Fitting a nanobody to a small halobacterial zinc finger protein

The binder covers a surface made of short strands, helical turns and loops, where exposed hydrophobic side chains lie among acidic residues and asparagines. The target is a small CPxCG-related zinc finger protein from Halobacteria, and the binder is a 121-residue nanobody (VHH). All structures here, and every verdict on whether binding rises, falls or holds, come from computation rather than measurement.

Target sequence: MANANAPDDIDWDEAARMELEPDAIHESNDGYFFDCPECGSPATIENIIEEGRCNGYLNEQVEGVDFDVENVSCSARLQLEMAYTSDPESET

Starting nanobody: QVQLQESGGGLVQPGGSLRLSCAASGRTEFITLMSWFRQAPGKEREFVAVANKGATRRFYADSVQGRFTVSRDDAKNTVYLQMNSLKPEDTAVYYCAIIRNDLNGNPELYWGQGTQVTVSS

Modelled complex:
Amino acid sequence: MANANAPDDIDWDEAARMELEPDAIHESNDGYFFDCPECGSPATIENIIEEGRCNGYLNEQVEGVDFDVENVSCSARLQLEMAYTSDPESET
Amino acid sequence: QVQLQESGGGLVQPGGSLRLSCAASGRTEFITLMSWFRQAPGKEREFVAVANKGATRRFYADSVQGRFTVSRDDAKNTVYLQMNSLKPEDTAVYYCAIIRNDLNGNPELYWGQGTQVTVSS
């Protein structure tokens, strides 16, 4: 399902698209996630649906180091797309 | 709980080359940034280089641009620093630093113990 709450100023027609293969899905004790295609930070389905973001923009909150914020943060915006078919012969 | 092990430092003549390595172990899932810093005696620690996961984005301090190259082997959770055309002002303790950014969005910074690089005749 497309994220209907994504910011309206994003031109999704020009977005890079990728298929999610099963081996791109990672499991941890805290749940399942994907690698952000821009920065490699974790992205969950929930984060993408609710915020359109991976966790990479949060890297700028790290204390004790003087990074240039544009070099460590992530501006990627993410959308999930679902497509489906059904068997027309199933009448239940 | 990430442990960092640096190696590759040493004594080299001006114009020479060294390659530093830093291998991460422990809770290595969610390591998103791997970086190098250095600290010369009597100076503040300064940024040298950083690479994101997959090393598709790499950034360098102006003082090392064109001479140093950062790279990663993510299968080994290891970051490298290739240092070419070394100058005496590159003499410092070099530190590996990584950022771990988990699913809860709590980024954490981890440092290695440092490795000495000395550039002198």

Numbering runs sequentially along each chain, with no antibody scheme. At the start, the binder's framework residues F37, F47 and W111 cover the target's V65 and F67. CDR2 reaches the target's D35, G40 and the stretch from E70 to S73, while CDR3 runs from the target's F33 and P42 past N55 to V62. Each candidate is built on the working design, meaning the best so far.

The first candidate changes N to Q at position 104 in CDR3, and predicted affinity comes back flat. Both amides only graze the target's D30 and N55, so the extra methylene finds nothing new to hold. The mutation is not kept.

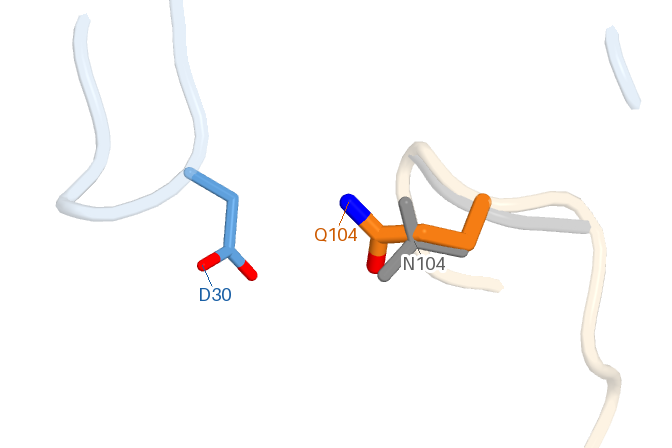
N to Q at position 104 near the target's D30, with the old side chain in gray, the new in orange and the target in blue. The close-ups each come from a single predicted structure, whose polar contacts are dashed; the description keeps to bonds found in a majority of the models.

Next is L to Y at position 109 in CDR3, which the model says leaves binding about as it was. Leucine lies against the target's V62 and V65, whereas tyrosine keeps only V65. The pose shifts, and the binder's L33 trades the target's N59 for L58 and F67. Gains and losses appear to cancel, and leucine stays.

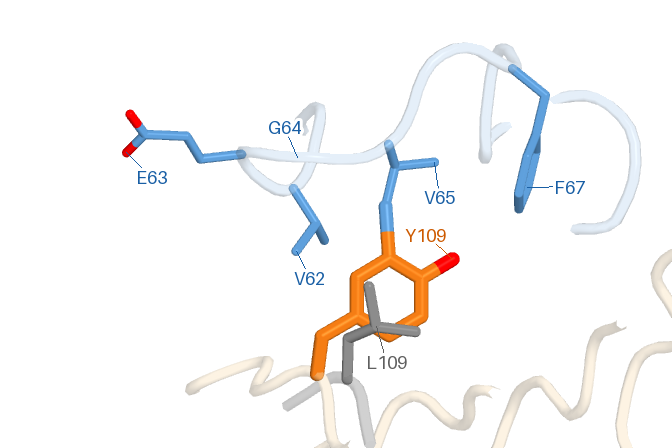
L to Y at position 109, with the target's V62, G64, V65 and F67.

Another candidate pairs N to Y at position 52 in CDR2 with D to G at position 102 in CDR3. Compared with the working design, it shows no real change in predicted affinity. N52 hardly reaches the target's E38 and C39, while tyrosine rests on C39 and hydrogen bonds to the S73 backbone. Glycine keeps the bond to the target's N55, which is made through the binder's main chain. The added contacts bring no net benefit, and neither mutation is kept.

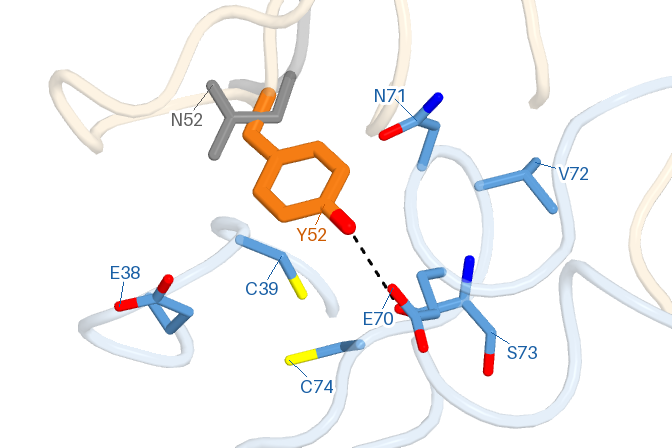
N to Y at position 52, with the target's E38, C39, V72 and S73.

Then come L to F at position 33, S to R at position 35, I to V at position 99 and L to Q at position 109. Predicted affinity goes down. No reliable pose emerges, so the new contacts are unknown. The original residues all lie by the target's hydrophobic V62, V65, F67 or V72, where added bulk, charge or polarity could be costly, but no single mutation can be blamed. The set is dropped.

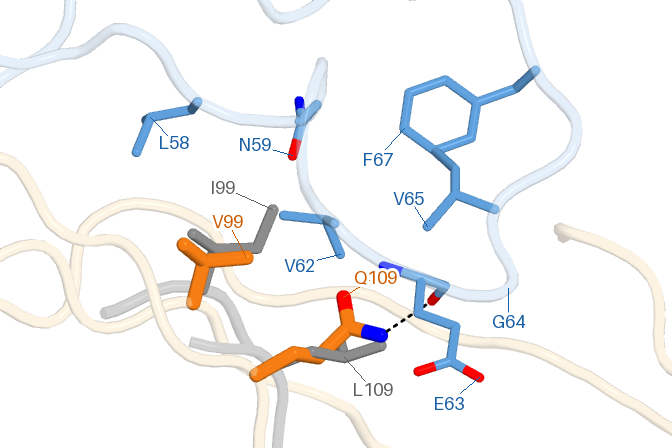
L to Q at position 109 and I to V at position 99, with the target's L58, V62, V65 and F67.

With L to V at position 109 alone, the model says the interface holds its strength. Valine touches the target's V62 and V65 just as leucine does, so a smaller hydrophobic group seems sufficient. The working design is unchanged.

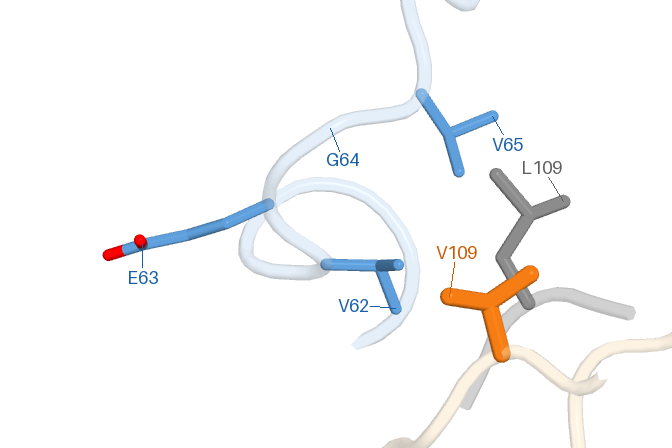
L to V at position 109, with the target's V62 through V65.

The next candidate combines R to L at position 57, I to F at position 99, L to A at position 103 and L to Y at position 109. Its predicted affinity is level with the working design's. L57 replaces hydrogen bonds to the target's E70 and S73 backbone with packing on N71 and V72, and F99 trades F67 for L58. A103 gives up F33 and P42 but bonds to T44 through its backbone, while Y109 meets V62 and E63. The pose shifts to what looks like an equivalent fit, and nothing carries forward.

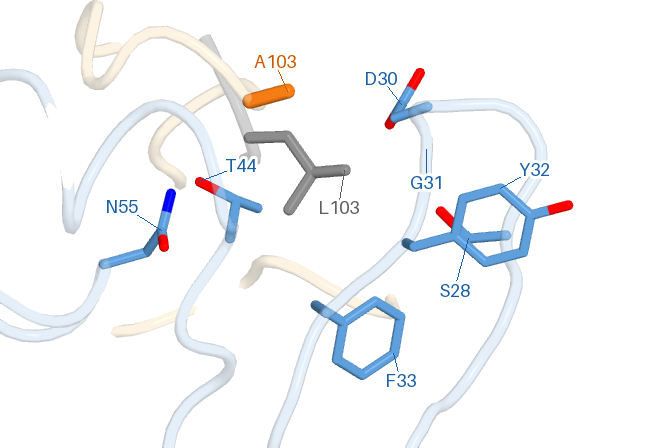
L to A at position 103, with the target's D30, F33 and T44.

Now take L to P at position 33 and S to K at position 35, both in CDR1. Predicted affinity falls. The model cannot place this variant with confidence. Proline may lose leucine's contact with the target's N59 and V72, and lysine would bring a charge near F67, but both explanations are guesses. The pair is discarded.

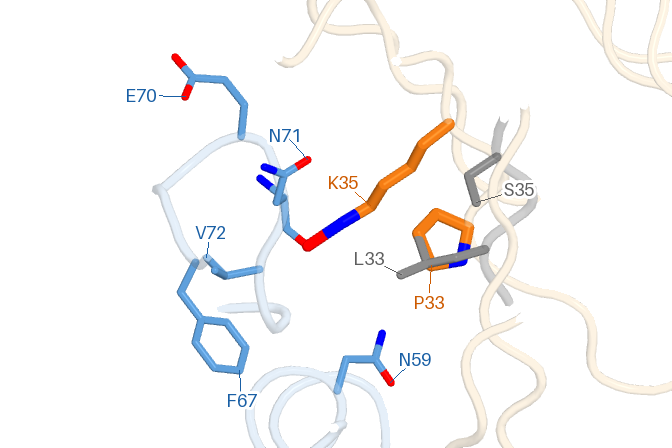
S to K at position 35 and L to P at position 33, with the target's N59, F67 and V72.

For N to H at position 52, the model says the interface becomes much stronger. Where asparagine was barely in contact, histidine sits against the target's C39 and V72 and hydrogen bonds to the N71 backbone. Nearby, the binder's V50 and R57 pick up N71 and E38. A compact polar ring seems to suit this site, and since the earlier tyrosine also touched C39, the bond to N71 may be what matters. This becomes the working design.

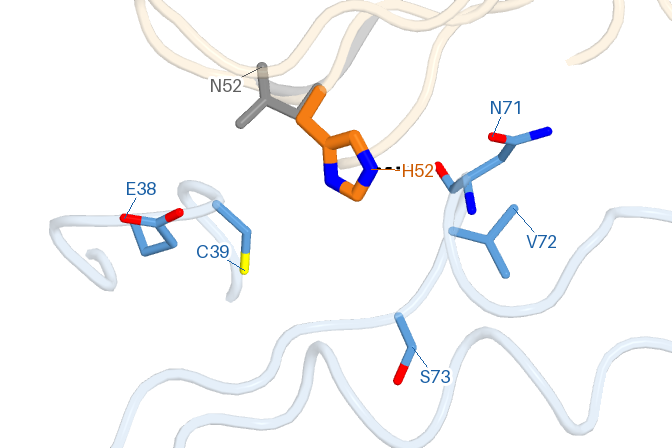
N to H at position 52, with the target's C39, N71 and V72.

Changing L to M at position 33 gives a loss of predicted affinity against that design. Methionine keeps the target's N59 and V72 and adds F67, but the binder's F30 loses S28 and V50 loses N71. The longer, more flexible chain may unsettle its neighbors, though the contacts give no clear answer. Leucine stays.

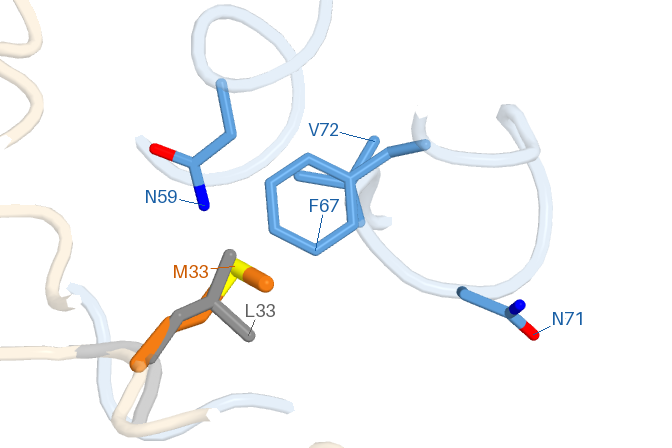
L to M at position 33, with the target's N59, F67 and V72.

Another set is F to V at position 59, D to N at position 102, N to E at position 104 and L to F at position 109. Predicted affinity drops sharply. There is no trustworthy pose to inspect. N102 would remove a like-charge pairing with the target's D30, but E104 could create another, and V59 may be too short to reach N71 as phenylalanine does. The cause is unresolved, and the set is rejected.

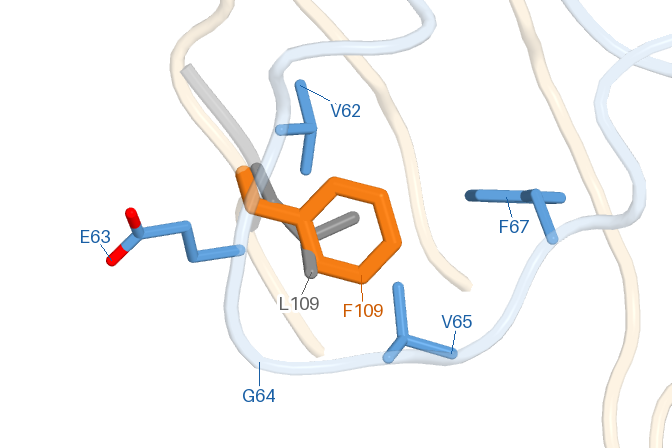
L to F at position 109, laid onto the earlier design's pose, with the target's V62, V65 and F67.

With L to P at position 33 and H to F at position 52, the model says the interface weakens. Proline only brushes the target's N59 and V72. Phenylalanine lies on C39, N71 and V72, but its ring cannot make histidine's hydrogen bond. The binder's S35 and F47 also lose the target's F67. Either mutation could be responsible, and neither is kept.

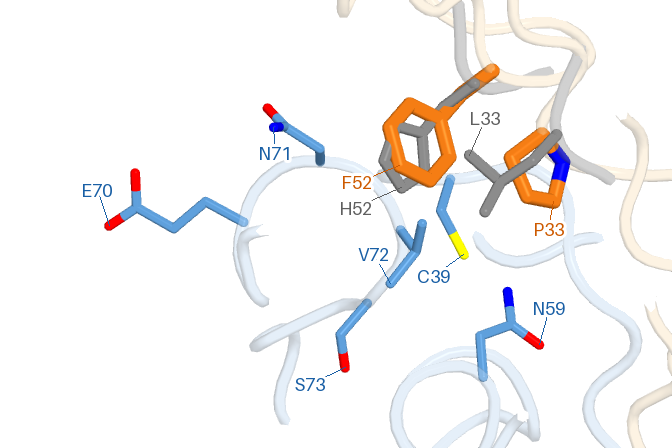
H to F at position 52 and L to P at position 33, with the target's C39, N59, N71 and V72.

The next pair, L to P at position 103 and P to L at position 107, shows a gain in predicted affinity over the working design. P103 covers less than leucine did, but keeps the target's F33 and P42 and adds a backbone hydrogen bond to N55. L107 keeps L58 and V62 and reaches Q61, and the binder's N104 now bonds to D30. Proline may steady CDR3 while leucine spreads along the target's helix. Both carry forward, sharing the credit.

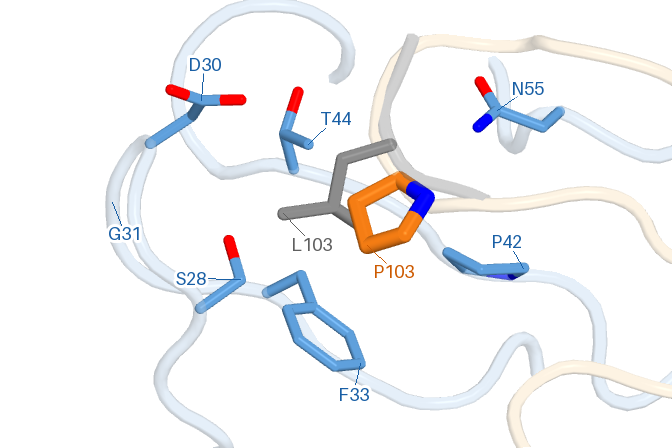
L to P at position 103, with the target's D30, F33, P42 and N55.

Then come L to V at position 33, V to I at position 50, K to R at position 53 and D to T at position 102. Predicted affinity goes up. V33 retreats from the target's V72, while I50 extends from N71 onto F67 and V72. In the working design K53 only rests on G40, whereas arginine adds a salt bridge to D35 and hydrogen bonds to the C39 and G40 backbone. T102 keeps the main-chain bond to N55 and removes a negative charge facing an acidic target. Any of these may contribute, and all enter the working design.

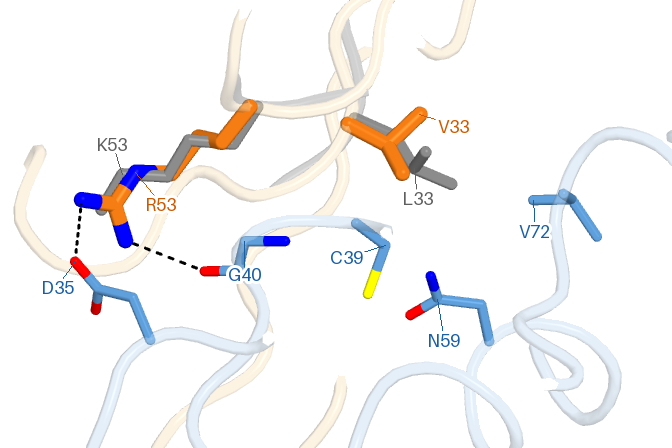
K to R at position 53 and L to V at position 33, with the target's D35, C39, G40 and N59.

For H to Q at position 52, the model says binding is preserved. Glutamine gives up the ring's packing but hydrogen bonds to the target's backbone at N71, V72 and S73. That fits the idea that reaching the N71 backbone matters more than being aromatic. Histidine stays.

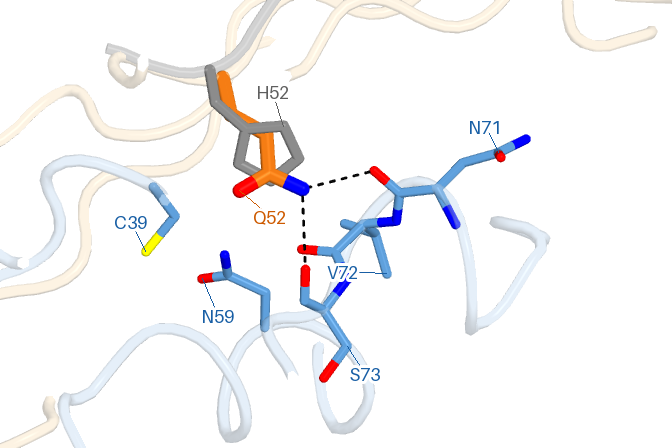
H to Q at position 52, with the target's C39, N71, V72 and S73.

Changing N to S at position 104 leaves predicted affinity about equal to the working design's. Serine loses the hydrogen bond to the target's D30, which suggests that this bond is worth little. Asparagine is retained.

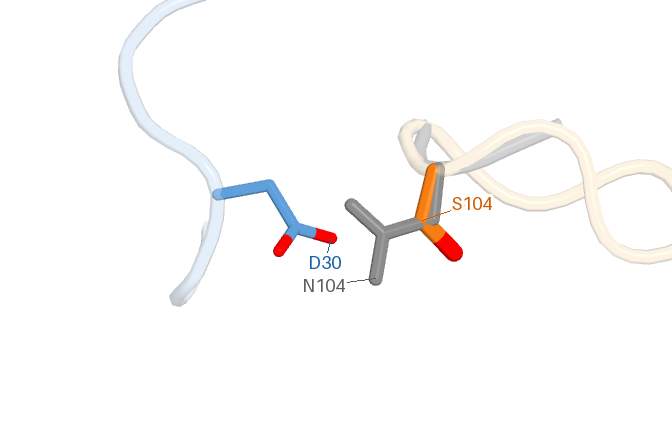
N to S at position 104, with the target's D30.

With N to P at position 101 in CDR3, predicted affinity falls steeply. Asparagine hydrogen bonds to the target's N55 backbone and to N59, while proline merely leans on N55. The binder's H52 and R57 also lose C39, and F47 loses F67. The missing bonds, perhaps along with a distorted loop, likely explain the drop. N101 stays.

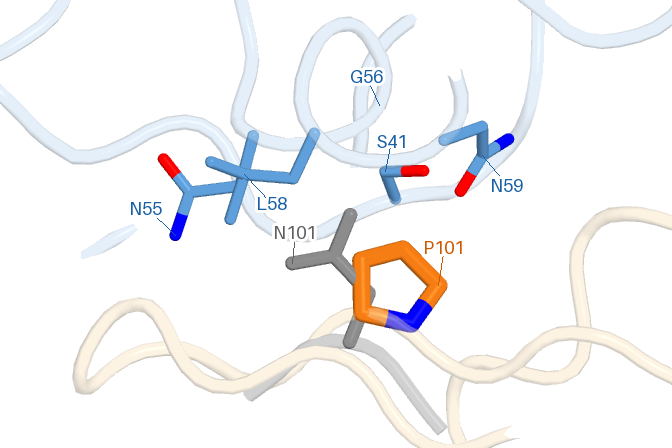
N to P at position 101, with the target's N55, L58 and N59.

Another candidate carries V to L at position 33, S to L at position 35, N to Y at position 104 and L to M at position 109. The model says the interface is much weaker. L33 regains the target's N59 and V72, L35 touches F67 as serine did, Y104 trades the D30 bond for contact with S28, and M109 keeps V62 and V65. These contacts do not account for so large a loss, though crowding around position 35 is possible. The set is not kept.

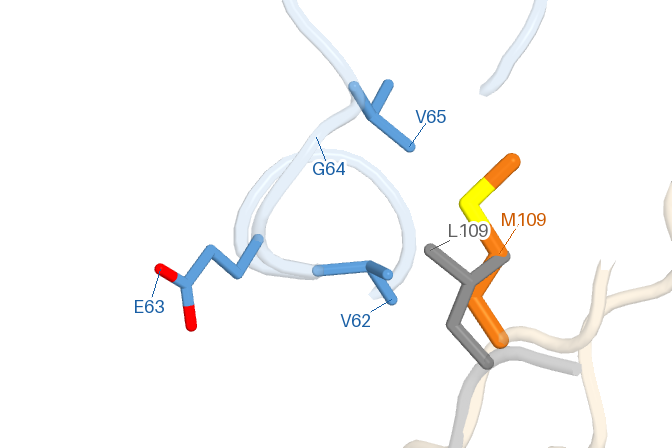
L to M at position 109, with the target's V62 through V65.

The best design overall is the working design with V33, I50, H52, R53, T102, P103 and L107. It is predicted to bind far better than the starting nanobody, with a confidently modelled interface.

Final sequence: QVQLQESGGGLVQPGGSLRLSCAASGRTEFITVMSWFRQAPGKEREFVAIAHRGATRRFYADSVQGRFTVSRDDAKNTVYLQMNSLKPEDTAVYYCAIIRNTPNGNLELYWGQGTQVTVSS

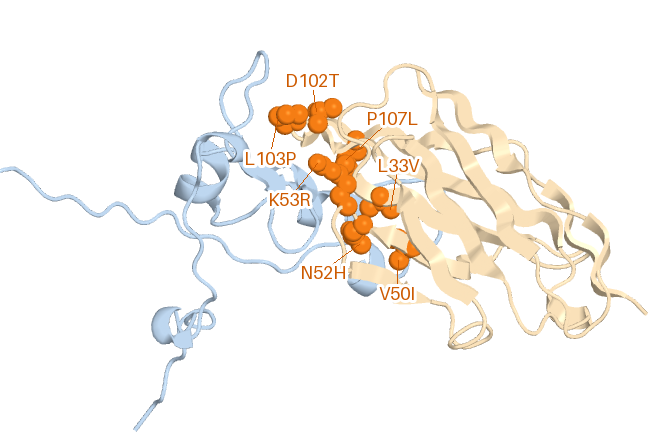
The final complex, with the target in pale blue, the binder in pale orange and the side chains that differ from the start as orange spheres.

On this target, the predictions favor a hydrophobic cover with well-placed polar anchors. The binder's F37, F47, I50, I99, L107, L109 and W111 together cover the target's L58, V62, V65, F67 and V72. The clearest individual preferences are histidine or glutamine at position 52, reaching the target's N71 backbone, and asparagine rather than proline at position 101, bonding to N55 and N59. Arginines at positions 53 and 57 meet the target's D35 and E38, and proline at position 103 sits on F33 and P42, although none of these is tested alone. Position 104 tolerates modest polar residues, and position 109 accepts leucine, valine or tyrosine.

The predictions argue against proline at position 101 and methionine at position 33. More tentatively, because the evidence comes from combined mutations, they also argue against proline at position 33, anything large or charged at position 35, and acidic residues near the target's D30.